# A nanobody against a helical face of a DUF5071 protein

The site on this DUF5071 domain-containing protein from Bacillales poses a mixed chemical problem. Proline, tryptophan and methionine offer nonpolar surface on a largely helical face, with glutamates and an arginine close by. A binder has to cover the greasy parts while compensating any polar groups that it takes out of water.

Target sequence: MDHLREYLPKDKHDFESVAVLKGLEREKITELIPNLLEWLRDMNWPIAAEIARLLLRYPEEVIPHLWMVLRSGDEIWKYWCLEYLVGELPRIHFLVFKEELERIANQPTRGEELEEVHSAARRVLEFFGTN

Starting nanobody: QVQLVESGGGLVQSGDSLRLSCTASGRSVRGFILGWYRQAPGKRRELVADIFDPSLINYADSVKGRFTISRDNTKDTVYLQMNSLKPEDTAVYYCNALDLSTGAKYWGKGTQVTVSS

A model of the two together, with the target as the first chain:
Amino acid sequence: MDHLREYLPKDKHDFESVAVLKGLEREKITELIPNLLEWLRDMNWPIAAEIARLLLRYPEEVIPHLWMVLRSGDEIWKYWCLEYLVGELPRIHFLVFKEELERIANQPTRGEELEEVHSAARRVLEFFGTN
Amino acid sequence: QVQLVESGGGLVQSGDSLRLSCTASGRSVRGFILGWYRQAPGKRRELVADIFDPSLINYADSVKGRFTISRDNTKDTVYLQMNSLKPEDTAVYYCNALDLSTGAKYWGKGTQVTVSS
């Protein structure tokens, strides 16, 4: 793990590190997923969208981490992970999240409501419901 | 297909510790998220903690620093170590398993924890 930290982006403009990450083996990317997901805490960071696309190459490996984000207390992080990751998963993987998305959409916590996580959950549900 | 059996509940005094165990049978739960929920009389069932692996653990704010969740995949068992128990922790504690490949959820029948002052 520690030697793999050298592959992590150094700052929000480090597109060179992102390009290197795109060439790494699945096993190495899998160990870095927690660190890479941190970049989705603010999708205004220039490299965040590229990191989201990178993570979507490994949907099975990302799913446990996404589940744990949705169960966390960080509502802004939930919002961005719904918009850029959960909503982009292959349909077969959406079913893992369906019940929790329905809970968020219909019975949000106060924090989820304030950060509009319920609105993001509704958009994901509508997308998969029409496709 | 997956059956969950809790054990370790009981009556204790404020400040005491308890350790809950939940063992799965029917099939391996290695790739599942395992968790503990609780329900006090008149309240909704709430998450206490869940775990995928030692690096992916969530705790409810009310139990952070007092409770520790862990799992042993060789025994298909999840544990909840409950320290510094308070009367507010009194509830039926339920084991939960989520199959991340299908979305299927499994629940135990629950074990009572009662904390007297």

The structures and the changes in binding described here are computed predictions, not measurements. Numbering runs sequentially along each chain and follows no antibody scheme. Every round mutates the best design so far and is compared with it.

At the start, binder I33 in CDR1 rests on target W67 and M68. CDR2 covers target P64, H65 and M68 and, with the framework, engages R71. CDR3 reaches target P64, W67 and E99.

## CDR3 and CDR2 along the helical face

Round 1. A104K, in CDR3, has no predicted effect on binding. Neither alanine nor lysine makes a lasting contact with the target, so the added charge probably stays in solvent. Binder L100 picks up a contact with target I63 without evident benefit, and the mutation is not kept.

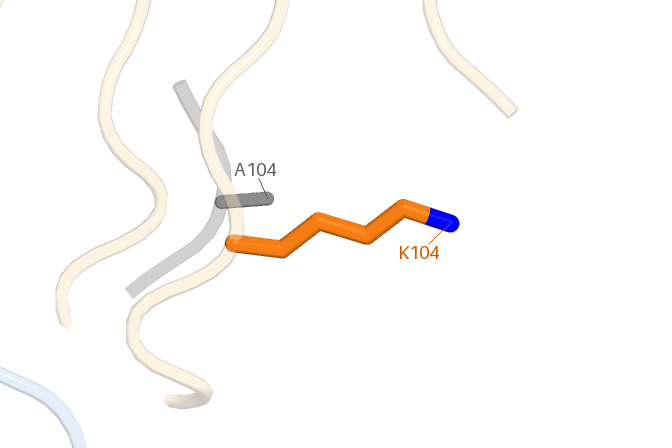
A104K, with the old side chain in gray and the new one in orange; target residues, blue in close-ups, are too distant to appear here. Here and below, any dashes link polar atoms that lie close in one sampled model; a bond that most other predictions lack is treated as absent in the text.

Round 2. With L98A/K105Y, both in CDR3, the modelled association with the target seems to deteriorate sharply. Beforehand, binder L98 lies against target W67 and binder K105 forms a salt bridge with target E99. The variant cannot be placed reliably on the target. Lost nonpolar cover, the lost charge pair or both could be responsible, and neither mutation is kept.

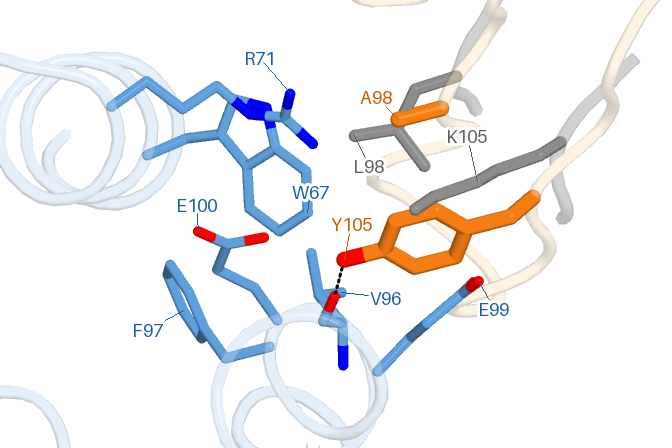
L98A/K105Y with target W67, R71, V96, F97, E99 and E100.

Round 3. Predicted affinity after the CDR2 mutations I51K/N58K: greatly reduced. Binder I51 only grazes target M68, whereas N58 leans on it and hydrogen-bonds to its backbone. No dependable binding geometry emerges with the lysines. Positive charge near target R71 may be unfavorable, though the two mutations cannot be judged separately. Both are dropped.

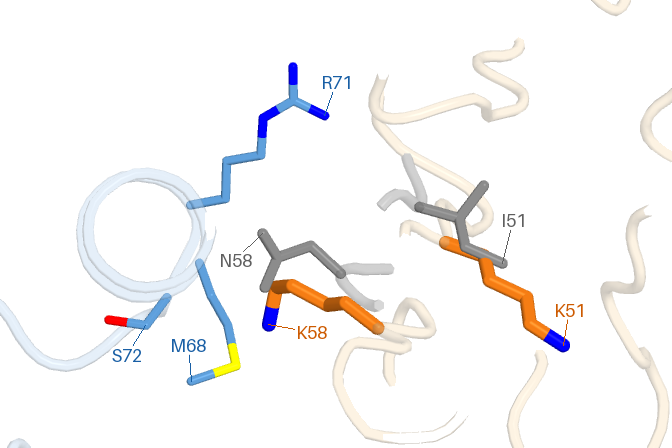
I51K/N58K with target M68, R71 and S72.

Round 4. The L98W variant seems, in the prediction, to bind far less strongly than the best design so far. Leucine fits against target W67, but with tryptophan the binder's position becomes uncertain. The bulky indole plausibly lacks room, so the starting design stands.

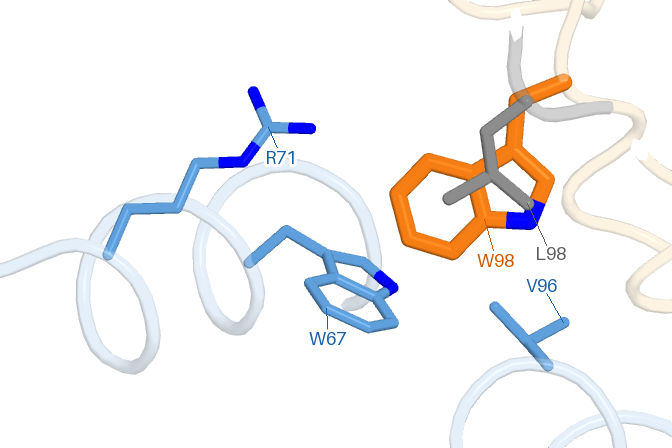
L98W with target W67, R71 and V96.

Round 5. If L100P is applied to CDR3, binding is expected to go up substantially. Proline keeps leucine's contact with target P64 and adds a hydrogen bond from its own backbone to target W67, while binder F52 gains contact with target M68. The proline ring restricts the backbone and may, in this setting, hold the loop in a suitable shape. L100P is carried forward.

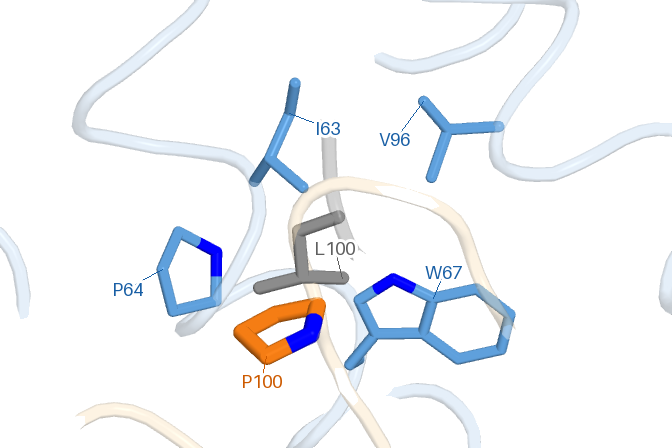
L100P with target I63, P64, W67 and V96.

## The flanks of CDR2 and CDR3

Round 6. N58Q/K105Q improves predicted binding. In CDR2, Q58 retains asparagine's hydrogen bond to the target M68 backbone and its contact with S72. It also lies against M68, which N58 no longer does at this stage. In CDR3, K105, by now paired with target E100, gives way to a glutamine that only brushes target R71. Binder F52 loses its contact with M68.

Glutamine's extra methylene at position 58 may account for the gain, but this round does not isolate it. Both mutations are kept.

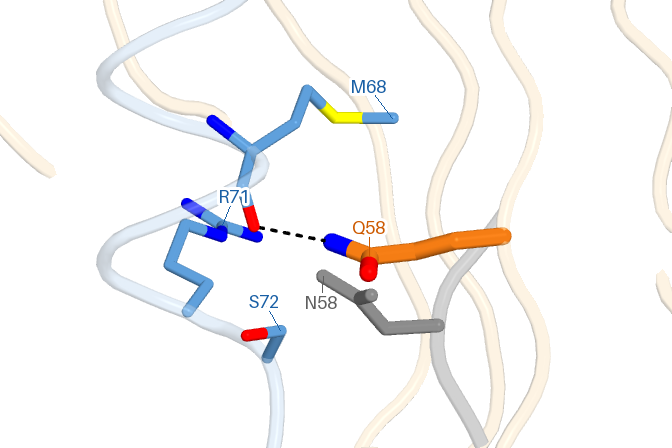
N58Q with target M68, R71 and S72.

Round 7. With A104K on this newer background, the computed association seems to hold. Binder position 104 again has no persistent partner on the target with either side chain, and alanine stays.

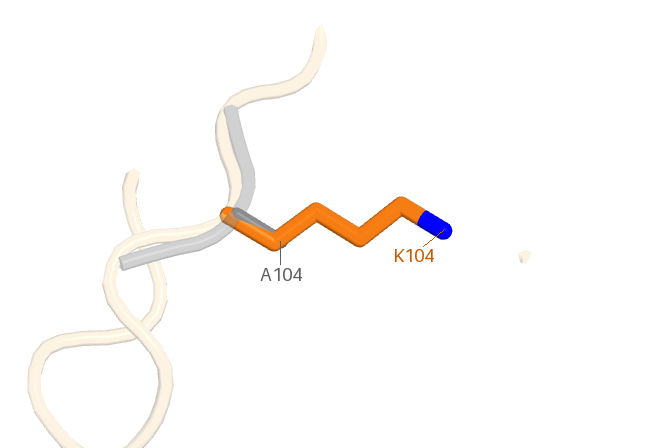
A104K, with no target residue near enough to be drawn.

Round 8. Expected affinity after I57L in CDR2: essentially unchanged. Both isomers merely skim target M68, so moving the branch point probably alters little at the interface. Framework L47 gains contact with target R71, but the mutation is not adopted.

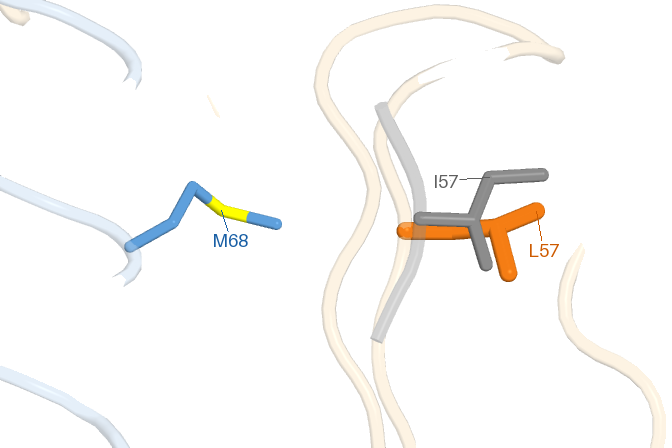
I57L with target M68.

## Around target W67, M68 and R71

Round 9. The L56Y/N96D variant is predicted to bind about as strongly as the best design so far. In CDR2, tyrosine covers target P34, H65 and M68 just as leucine does. In CDR3, aspartate turns asparagine's hydrogen bond with target R71 into a salt bridge.

The arginine's other partners shift: binder L47 and D50 settle against it, while Y37 loses its hydrogen bond and L98 its contact. Binder F52 also reaches target H65. These gains and losses may cancel, and neither mutation is retained.

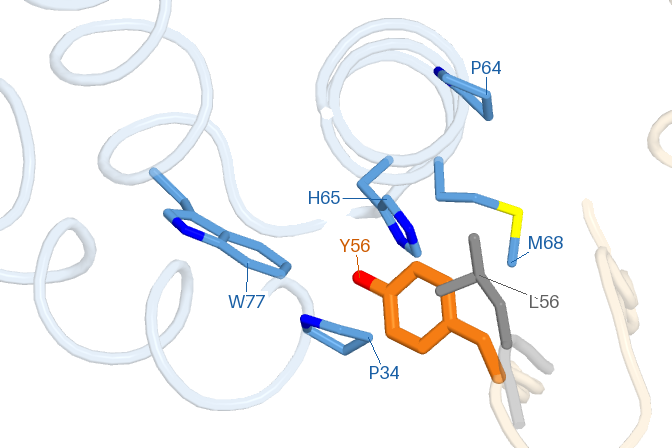
L56Y with target P34, P64, H65, M68 and W77.

Round 10. If R30S/P100L is applied, modelled binding stays flat. Position 30 in CDR1 has no stable target contact either way. Leucine at binder position 100 touches target P64 and W67 but lacks the backbone hydrogen bond. Elsewhere, binder L56 takes over from I33 on P64, and L47 meets target R71.

The tie is surprising, since it reverses the mutation of round 5. New nonpolar contacts may compensate, or R30S may contribute, but the contacts do not settle it. R30 and P100 remain.

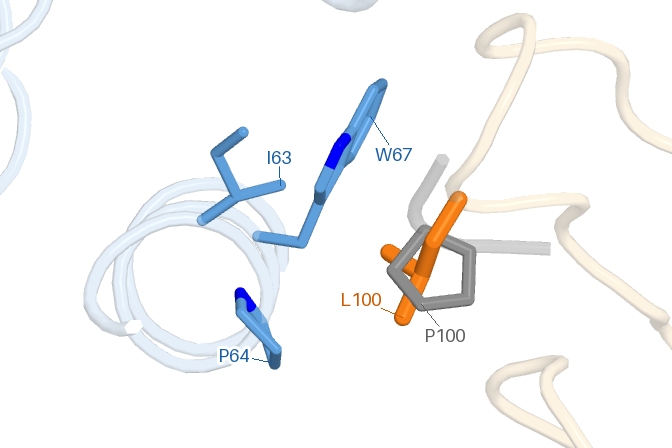
P100L with target I63, P64 and W67.

Round 11. L98I/T102D, in CDR3, greatly weakens predicted binding. Isoleucine still contacts target W67 and R71, and aspartate, like threonine, scarcely reaches target V96, so the contacts leave the loss unexplained. A beta-branched residue might fit less well at 98, or a carboxylate might be costly beside valine. The pair is discarded.

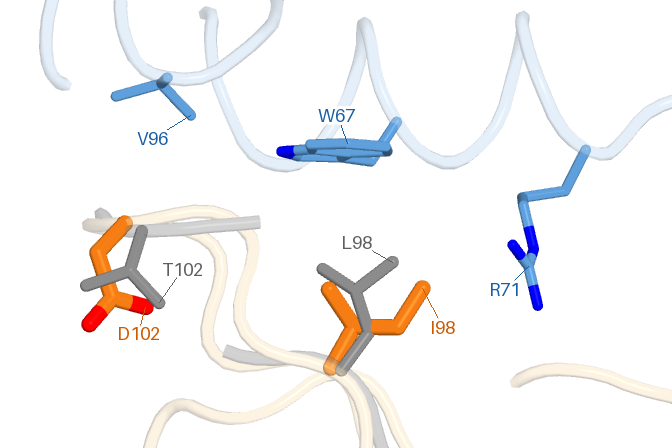
L98I/T102D with target W67, R71 and V96.

Round 12. With D50W in CDR2, the predicted association seems to deteriorate severely. Aspartate sits against target M68 and forms a salt bridge with R71, whereas the tryptophan variant yields no trustworthy complex. Removing the charge and adding a large ring could each disrupt this region. D50 stays.

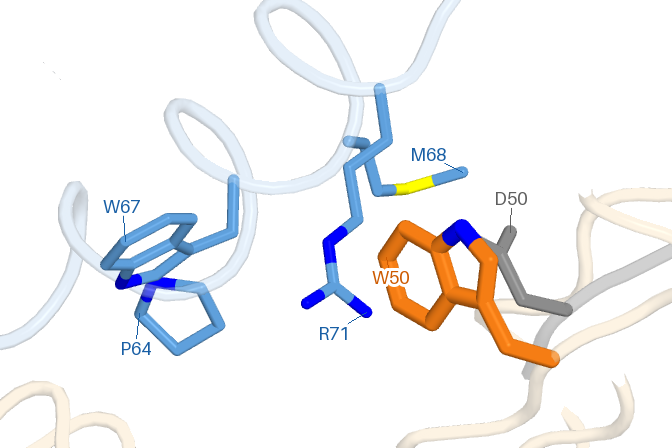
D50W with target P64, W67, M68 and R71.

## CDR3 near target P64

Round 13. Computed affinity after I51S/S101Y: improved. In CDR3, S101 hardly reaches target V96, but tyrosine extends across target E60, I63 and P64 and hydrogen-bonds to the E60 backbone. In CDR2, serine gives up I51's marginal contact with target M68. Binder L47 gains contact with target R71, and I33 leaves target P64.

Tyrosine, combining a broad ring with a polar hydroxyl, is the likelier source of the gain, although it is not tested alone. Both mutations are carried forward.

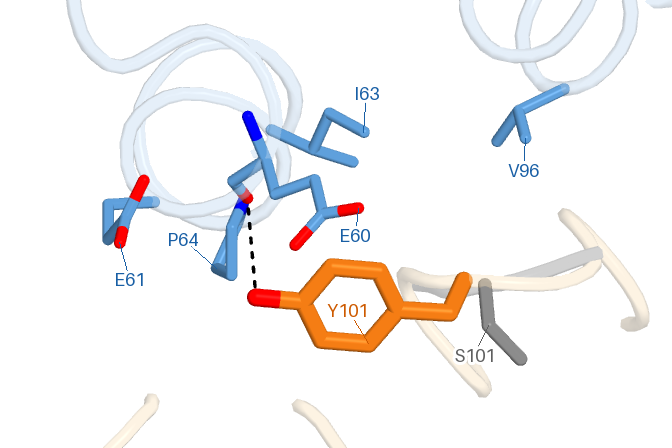
S101Y with target E60, E61, I63, P64 and V96.

Round 14. The P100N variant seems, as modelled, to bind less strongly than the best design so far. Asparagine still touches target P64, but the backbone hydrogen bond to W67 disappears. Neighboring binder Y101 loses its bond to target E60 and its contact with I63, and binder L56 shifts from target P34 to P64. This suggests that proline helps position the tyrosine. P100 is retained.

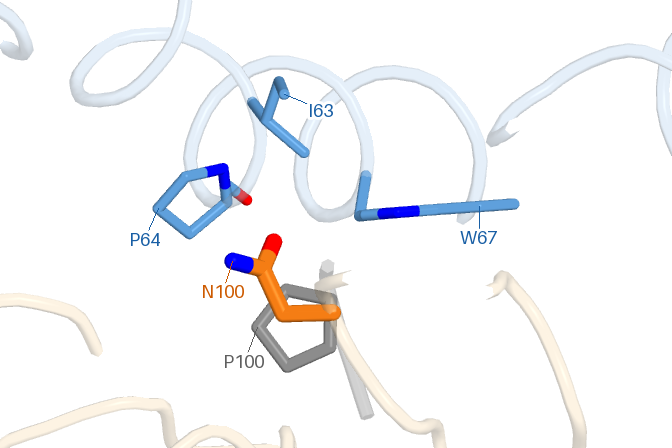
P100N with target I63, P64 and W67.

Round 15. If Q58N/P100L is applied, binding is predicted to go down steeply. Binder N58 keeps the hydrogen bond to target M68 but no longer rests against that residue, and neither does D50. L100 contacts target P64 and W67 and even preserves the backbone hydrogen bond, so that bond alone cannot explain proline's value. Binder Y101 again loses its bond to target E60, while L56 leaves target P34 and I33 gains R71.

Given the tie in round 10, proline may matter more once Y101 is present, or Q58N may carry much of the loss. Neither mutation is kept.

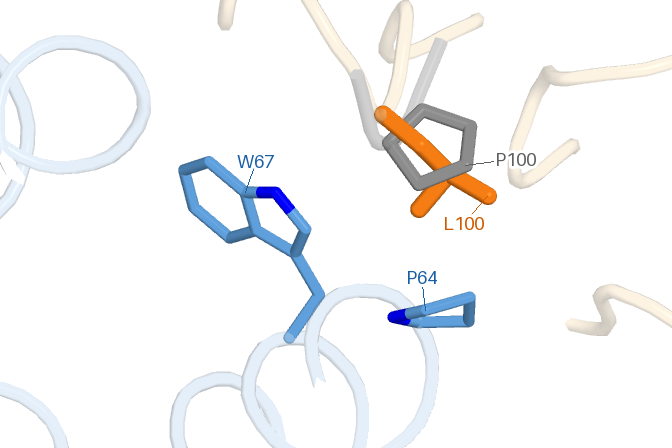
P100L with target P64 and W67.

## The whole interface

The best design overall carries I51S/N58Q/L100P/S101Y/K105Q. It is predicted to bind far better than the starting nanobody, and its interface is modelled with confidence.

Final sequence: QVQLVESGGGLVQSGDSLRLSCTASGRSVRGFILGWYRQAPGKRRELVADSFDPSLIQYADSVKGRFTISRDNTKDTVYLQMNSLKPEDTAVYYCNALDPYTGAQYWGKGTQVTVSS

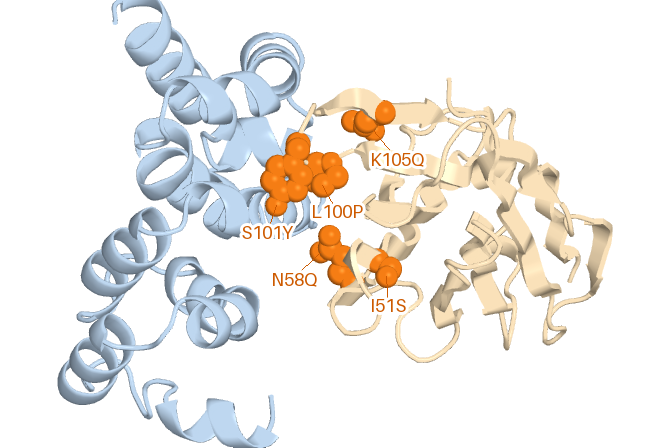
The final complex, with the target in pale blue, the binder in pale orange and the side chains that differ from the start as orange spheres.

The predictions favor nonpolar cover over target P64, W67 and M68, supplied by binder I33, F52, L56, L98 and P100. Around it they favor well-placed polar groups: binder D50 pairs with target R71, supported by hydrogen bonds from Y37 and N96, and Q58 reaches the backbone of target M68. In CDR3, the preferred combination is leucine at 98, proline at 100 and a tyrosine at 101 that extends to target E60.

The predictions argue against tryptophan at binder position 50 or 98 and asparagine at 100. Alanine or isoleucine at 98, lysines at 51 and 58, and aspartate at 102 are also suspect, though each appears only in a double mutant. A104K and I57L, which hardly engage the target, offer no predicted gain.